# Substitutions in a minibinder against a DUF427 protein

The target is a DUF427 domain-containing protein from Actinomycetes.

Target sequence: MRDGYVVTWHGREYDAAPDGENVRIYAPEPGDGFEEARPGRYVRVLEPGEFGDLVYVRTTCSWRGEPFIVLAEADSWLRLEYTGGRAPVAHGLGLEEFDFGVYQGWAPAHEVTDLYEHRV

Starting binder: NEDRDKLLALLSLSFYDFRKMMKREIDELEEKGTEESKEEIEEVKEIYEEVAAVFREMMQELQQ

All structures and binding outcomes here are computed predictions, untested by experiment.

## The first helix and the binder's far end

What do Arg24Met and Glu28Asp do together? In the binder's first helix, Arg24 rests on target Tyr5 and Ala17, while Glu28 grazes the target's own Arg24. Predicted affinity rises, and this variant becomes the running best. Met24 keeps the Tyr5 contact, and Asp28 forms a salt bridge with target Arg24. Either the nonpolar packing or the new charge pair could explain the gain.

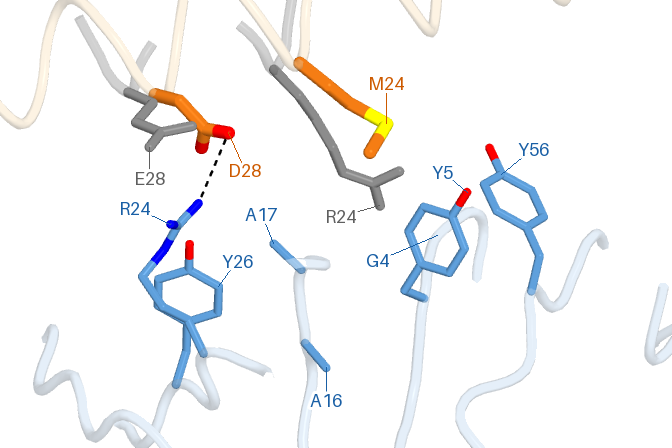
Arg24Met and Glu28Asp beside target Tyr5, Ala17 and Arg24, with old side chains gray, new ones orange and target residues blue. The close-ups each come from a single predicted structure, whose polar contacts are dashed; the text follows the consensus of the predictions, so the two can differ.

How does Arg56Gln fare in the second helix? Binder Arg56 pairs with target Asp99 and leans on Phe100. The predicted loss is large, so arginine stays. The variant cannot be placed reliably on the target, leaving no contacts to explain the result.

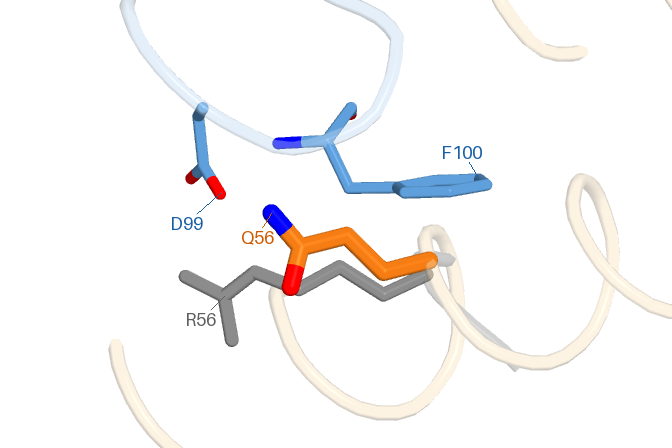
Arg56Gln, overlaid on the earlier design's pose, near target Asp99 and Phe100.

What follows from Asp17Gln with Gln63Ile? Binder Asp17 forms a salt bridge with target Arg58, and Gln63, in the binder's tail, brushes target Gly85, Ala87 and Phe100. The modelled interaction gets much weaker, and neither is kept. No dependable bound arrangement emerges. Losing the charge pair may matter, but this step cannot separate the substitutions.

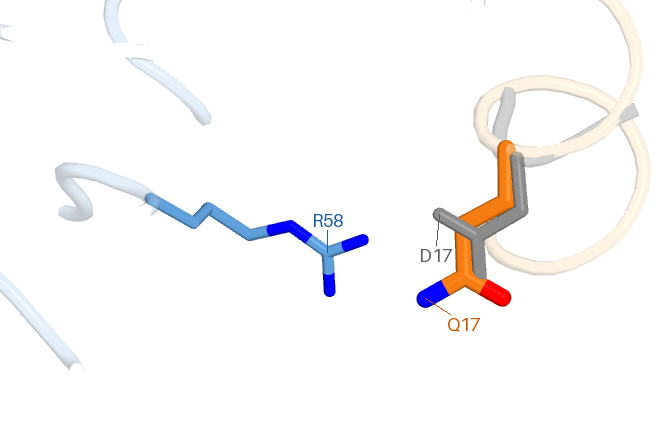
Asp17Gln, overlaid on the earlier design's pose, beside target Arg58.

## The polar edges

What happens with Glu31Ala? Late in the first helix, binder Glu31 touches target Ala37 and pairs with Arg41. Predicted affinity falls, and glutamate stays. Alanine makes no lasting target contact, probably because it has neither the reach nor the charge for this basic patch.

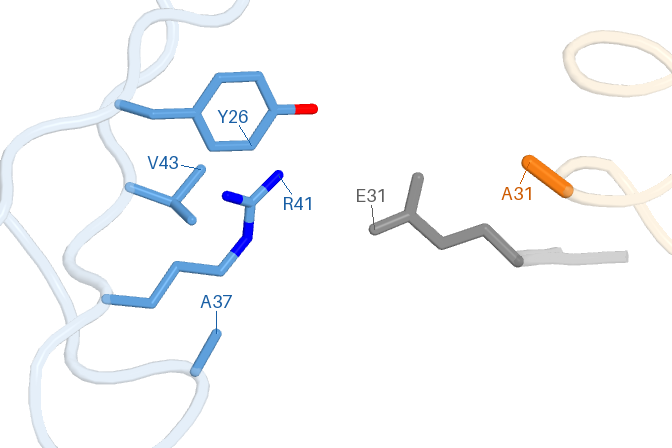
Glu31Ala with target Tyr26, Ala37, Arg41 and Val43.

How does Asp5Gln affect the helix's other end? In the running best, binder Asp5 lies against target Arg86. The substitution is predicted to be harmful and is dropped. Gln5 still touches Arg86, suggesting that a neutral amide suits this positive neighbor less well than an acid does.

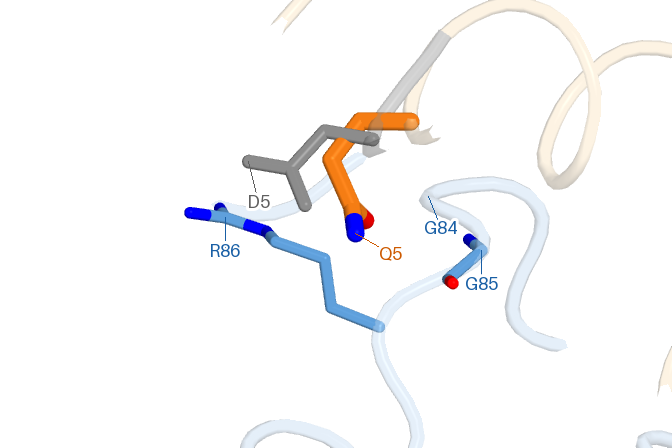
Asp5Gln beside target Gly84, Gly85 and Arg86.

What does Gln63Leu do in the tail? Binder Gln63 only skims target Gly85, Ala87 and Phe100. The modelled interaction gets weaker, so glutamine remains. Leucine settles on Phe100, but binder Ser12 loses its hydrogen bond to the backbone of target Tyr82. The local packing may come at the expense of fit elsewhere.

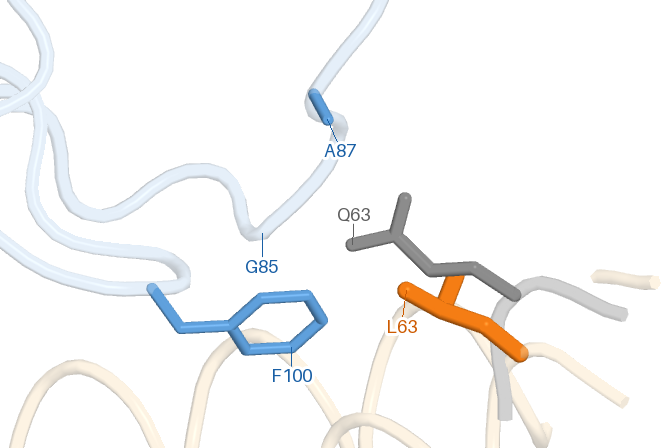
Gln63Leu with target Gly85, Ala87 and Phe100.

What comes of reversing a charge with Glu31Lys? The binder's glutamate contacts target Ala37 and is salt-bridged to Arg41. This step brings a predicted loss and is set aside. Lys31 sits near target Arg24, where like charges probably repel, and binder Lys20 loses its packing and backbone hydrogen bond with target Asp3. As with alanine, the result points to a preference for an acid.

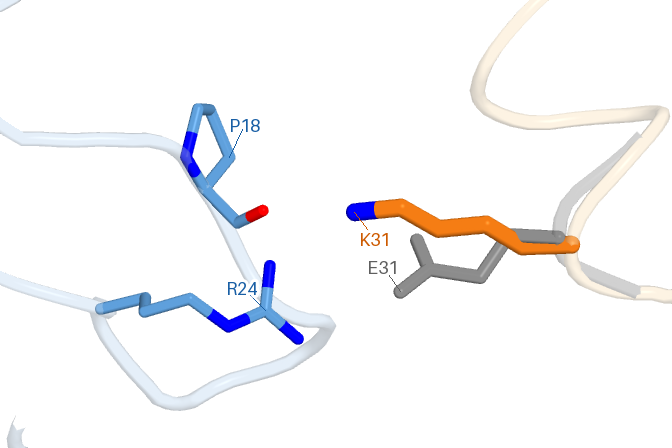
Glu31Lys near target Pro18 and Arg24, with the old binder overlaid on the new pose.

## Along the first helix and around target Phe100

How do Tyr16Arg and Gln60Arg fare together? Binder Tyr16 hydrogen-bonds to target Asp3 and nestles against Asp3, Ile69, Leu71 and Glu81; binder Gln60 rests on target Phe100. Predicted affinity falls sharply, and the pair is discarded. Arg16 forms salt bridges with Asp3 and Glu81 and still touches Ile69 and Leu71, while Arg60 stays on Phe100. Holding a charge against nonpolar side chains may cost more than the bridges return, though neither substitution is tested alone.

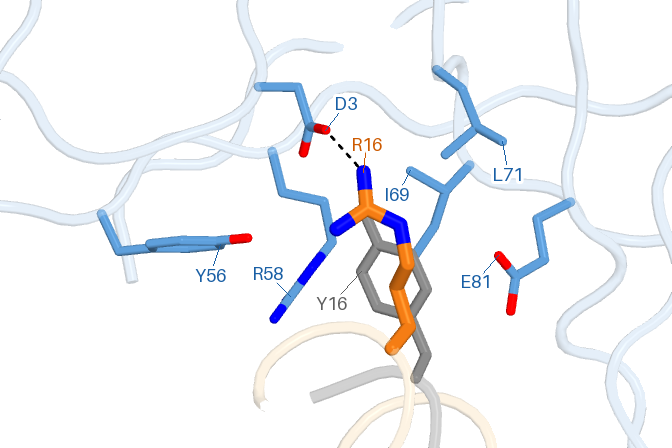
Tyr16Arg among target Asp3, Arg58, Ile69, Leu71 and Glu81.

What is the effect of Asp28Val? Binder Asp28 holds a salt bridge with target Arg24. The modelled interaction gets stronger, and Val28 joins Met24 in the running best. Valine fits against target Asp19 and Arg24, while binder Glu31 picks up a bridge to that arginine and binder Asp5 regains one to target Arg86. Position 28 may serve better as compact packing, with a neighbor supplying the charge.

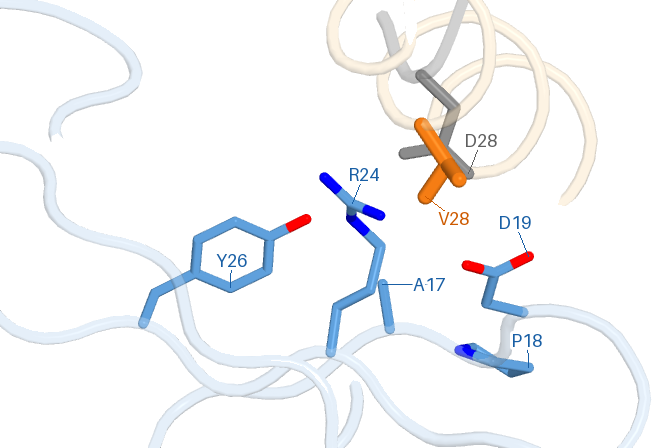
Asp28Val beside target Asp19, Arg24 and Tyr26.

Where does Gln60Ile lead? On the second helix, binder Gln60 lies against target Phe100. Predicted affinity is about the same, and the running best stands. Isoleucine meets the same ring, apparently gaining little from being more hydrophobic.

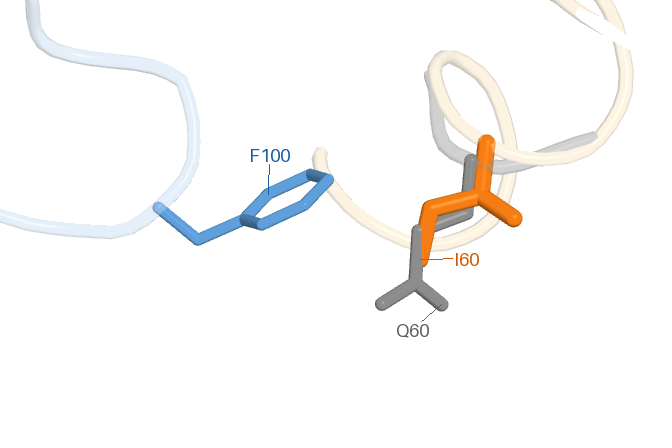
Gln60Ile beside target Phe100.

What does Phe15Ile change? Binder Phe15, midway along the first helix, presses on target Val102. The result is a predicted loss, so phenylalanine stays. Isoleucine hardly reaches Val102, suggesting that this contact depends on size and shape as well as nonpolar character.

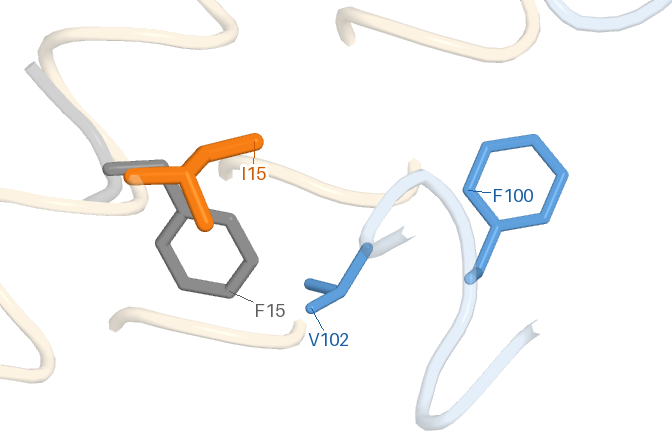
Phe15Ile with target Phe100 and Val102.

How does Met21Leu compare? Binder Met21 has only a glancing contact with target Tyr5. The substitution is predicted to be harmless but is not adopted. Leucine sits more fully against Tyr5, a contact that seems to add little.

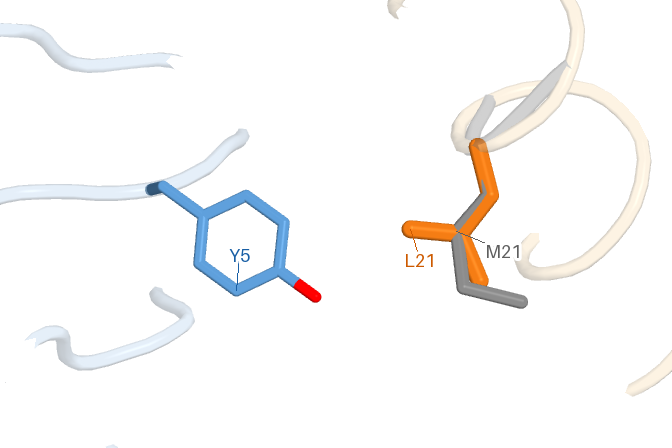
Met21Leu next to target Tyr5.

What happens when Tyr16His accompanies Arg56His? Binder Tyr16 lies among target Asp3, Ile69, Leu71 and Glu81, and binder Arg56 engages target Asp99 and Phe100. The modelled interaction holds roughly steady, and neither is carried forward. His16 touches Ile69 and hydrogen-bonds to Glu81. His56 keeps Phe100 without the salt bridge, while binder Tyr48 gains a hydrogen bond to Asp99. A polar ring may suffice at 16, although opposing effects could be cancelling.

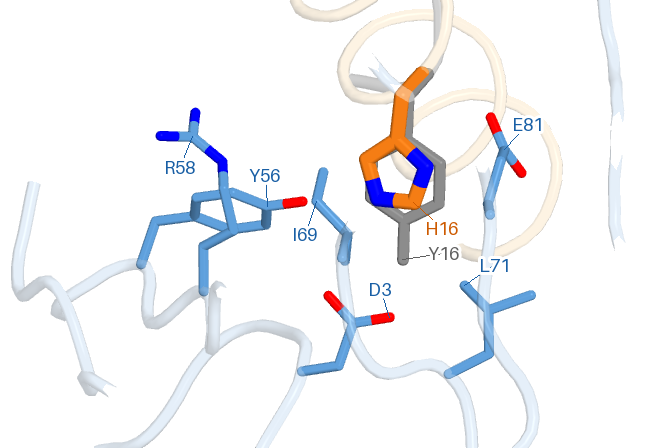
Tyr16His among target Asp3, Ile69, Leu71 and Glu81.

What does Arg56Gln do in the present running best? Binder Arg56 still pairs with target Asp99 and rests on Phe100. This time predicted affinity rises, and Gln56 is kept. It hydrogen-bonds to Asp99 and the Phe100 backbone while staying packed against Phe100, which binder Gln63 now contacts too. The same substitution gave a large predicted loss earlier, when the binder differed only in having Asp28 instead of Val28. Its effect therefore appears to depend on context, perhaps on how securely the first helix is seated.

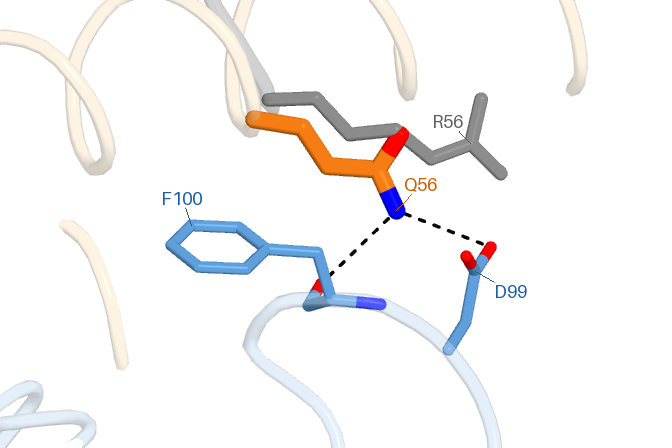
Arg56Gln with target Asp99 and Phe100.

How does the interface respond to Gln60Lys? Binder Gln60 still leans on target Phe100. Predicted affinity hardly moves, and glutamine is retained. Lysine preserves the contact, as isoleucine does, so varied side chains seem able to supply it.

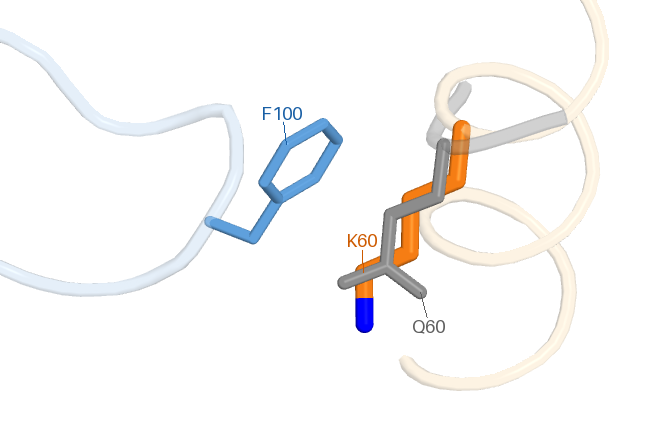
Gln60Lys beside target Phe100.

## The target's glycine loop and the periphery

What results from Ser12Leu? Binder Ser12 hydrogen-bonds to the backbone of target Tyr82 and touches Thr83. The substitution is predicted to be very harmful, and serine stays. Leucine still meets Thr83 but cannot make the hydrogen bond. Binder Asp5, Ala9 and Tyr16 also lose contacts with target Arg86, Gly84 and Glu81, respectively, suggesting that the extra bulk pushes the helix away.

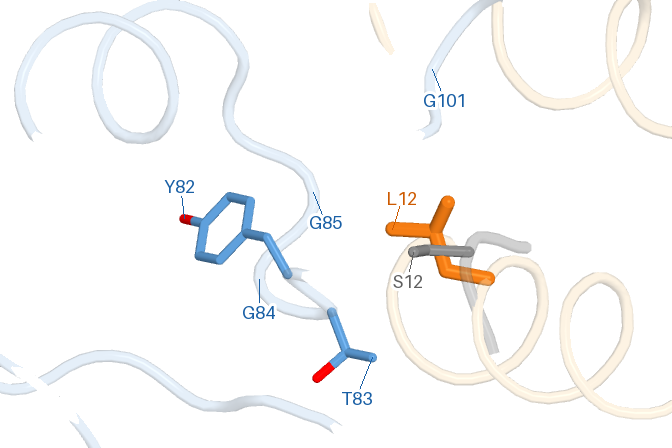
Ser12Leu against target Tyr82, Thr83, Gly84 and Gly85.

What do Glu31Asp and Gln63Asn, both shorter side chains, do together? Binder Glu31 now pairs with target Arg24 and Arg41 and hydrogen-bonds to Tyr26. Binder Gln63 bonds to the backbone of target Gly85 and Ala87 and touches Phe100. The modelled interaction is about as strong, and the running best is unchanged. Asp31 bridges to target Arg38 and Arg41, and Asn63 keeps the backbone bonds. Preserving the acid and the amide probably preserves their roles.

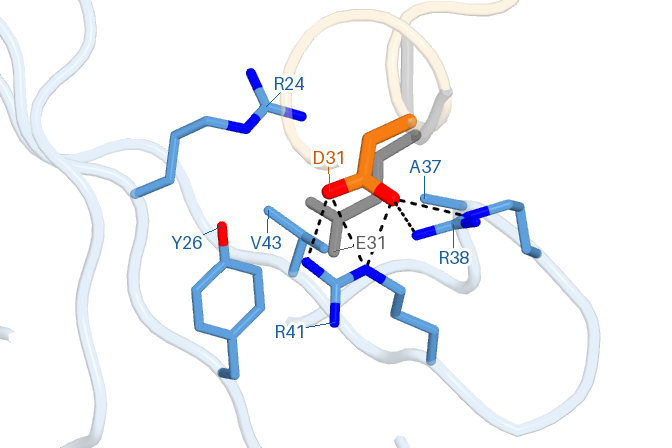
Glu31Asp among target Arg24, Tyr26, Arg38 and Arg41.

What follows from the charge reversal Glu39Lys? Binder Glu39, in the second helix, has no persistent target contact. Predicted affinity stays about level, and the substitution is not kept. Lysine finds no partner either, which likely explains why charge matters less here than at 31.

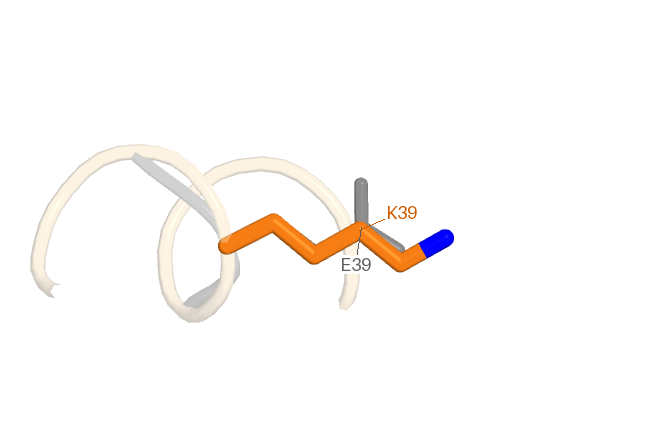
Glu39Lys, with no target residue near enough to draw.

## The whole interface

The best design carries Arg24Met, Glu28Val (by way of aspartate) and Arg56Gln, and its modelled interaction is much stronger than that of the starting binder.

Final binder: NEDRDKLLALLSLSFYDFRKMMKMEIDVLEEKGTEESKEEIEEVKEIYEEVAAVFQEMMQELQQ

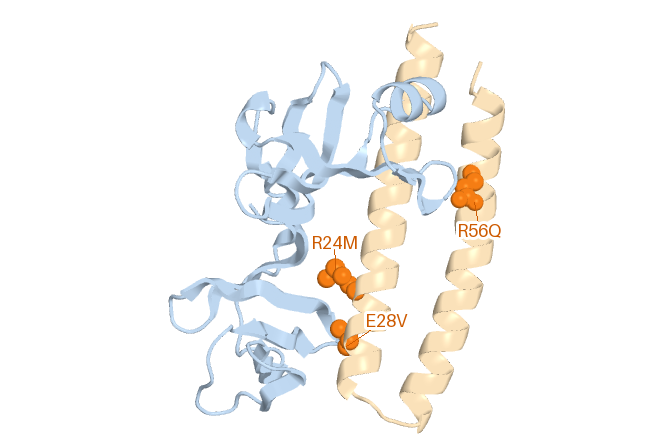
The final complex, with the target pale blue, the binder pale orange and side chains that differ from the start as orange spheres.

The predictions favor a binder whose first helix carries most of the interface: a small hydrogen-bonding serine at 12, a large nonpolar ring at 15 to reach target Val102, and a polar aromatic at 16 between the target's acidic and nonpolar residues. They favor acids at 5 and 31, facing target arginines, and valine over aspartate at 28. Binder Asp17 and Met24 suit their neighbors, though the evidence for each comes only from paired substitutions.

On the second helix, glutamine at 56 is favored for hydrogen bonds to target Asp99 and the Phe100 backbone, but its predicted gain appears only with Val28 present. Binder position 63 seems best served by an amide, while 21, 39 and 60 tolerate the single substitutions tried. The predictions argue against bulk at 12, a smaller side chain at 15, removing the acid at 5 or 31, leucine at 63, and arginines at 16 and 60 together.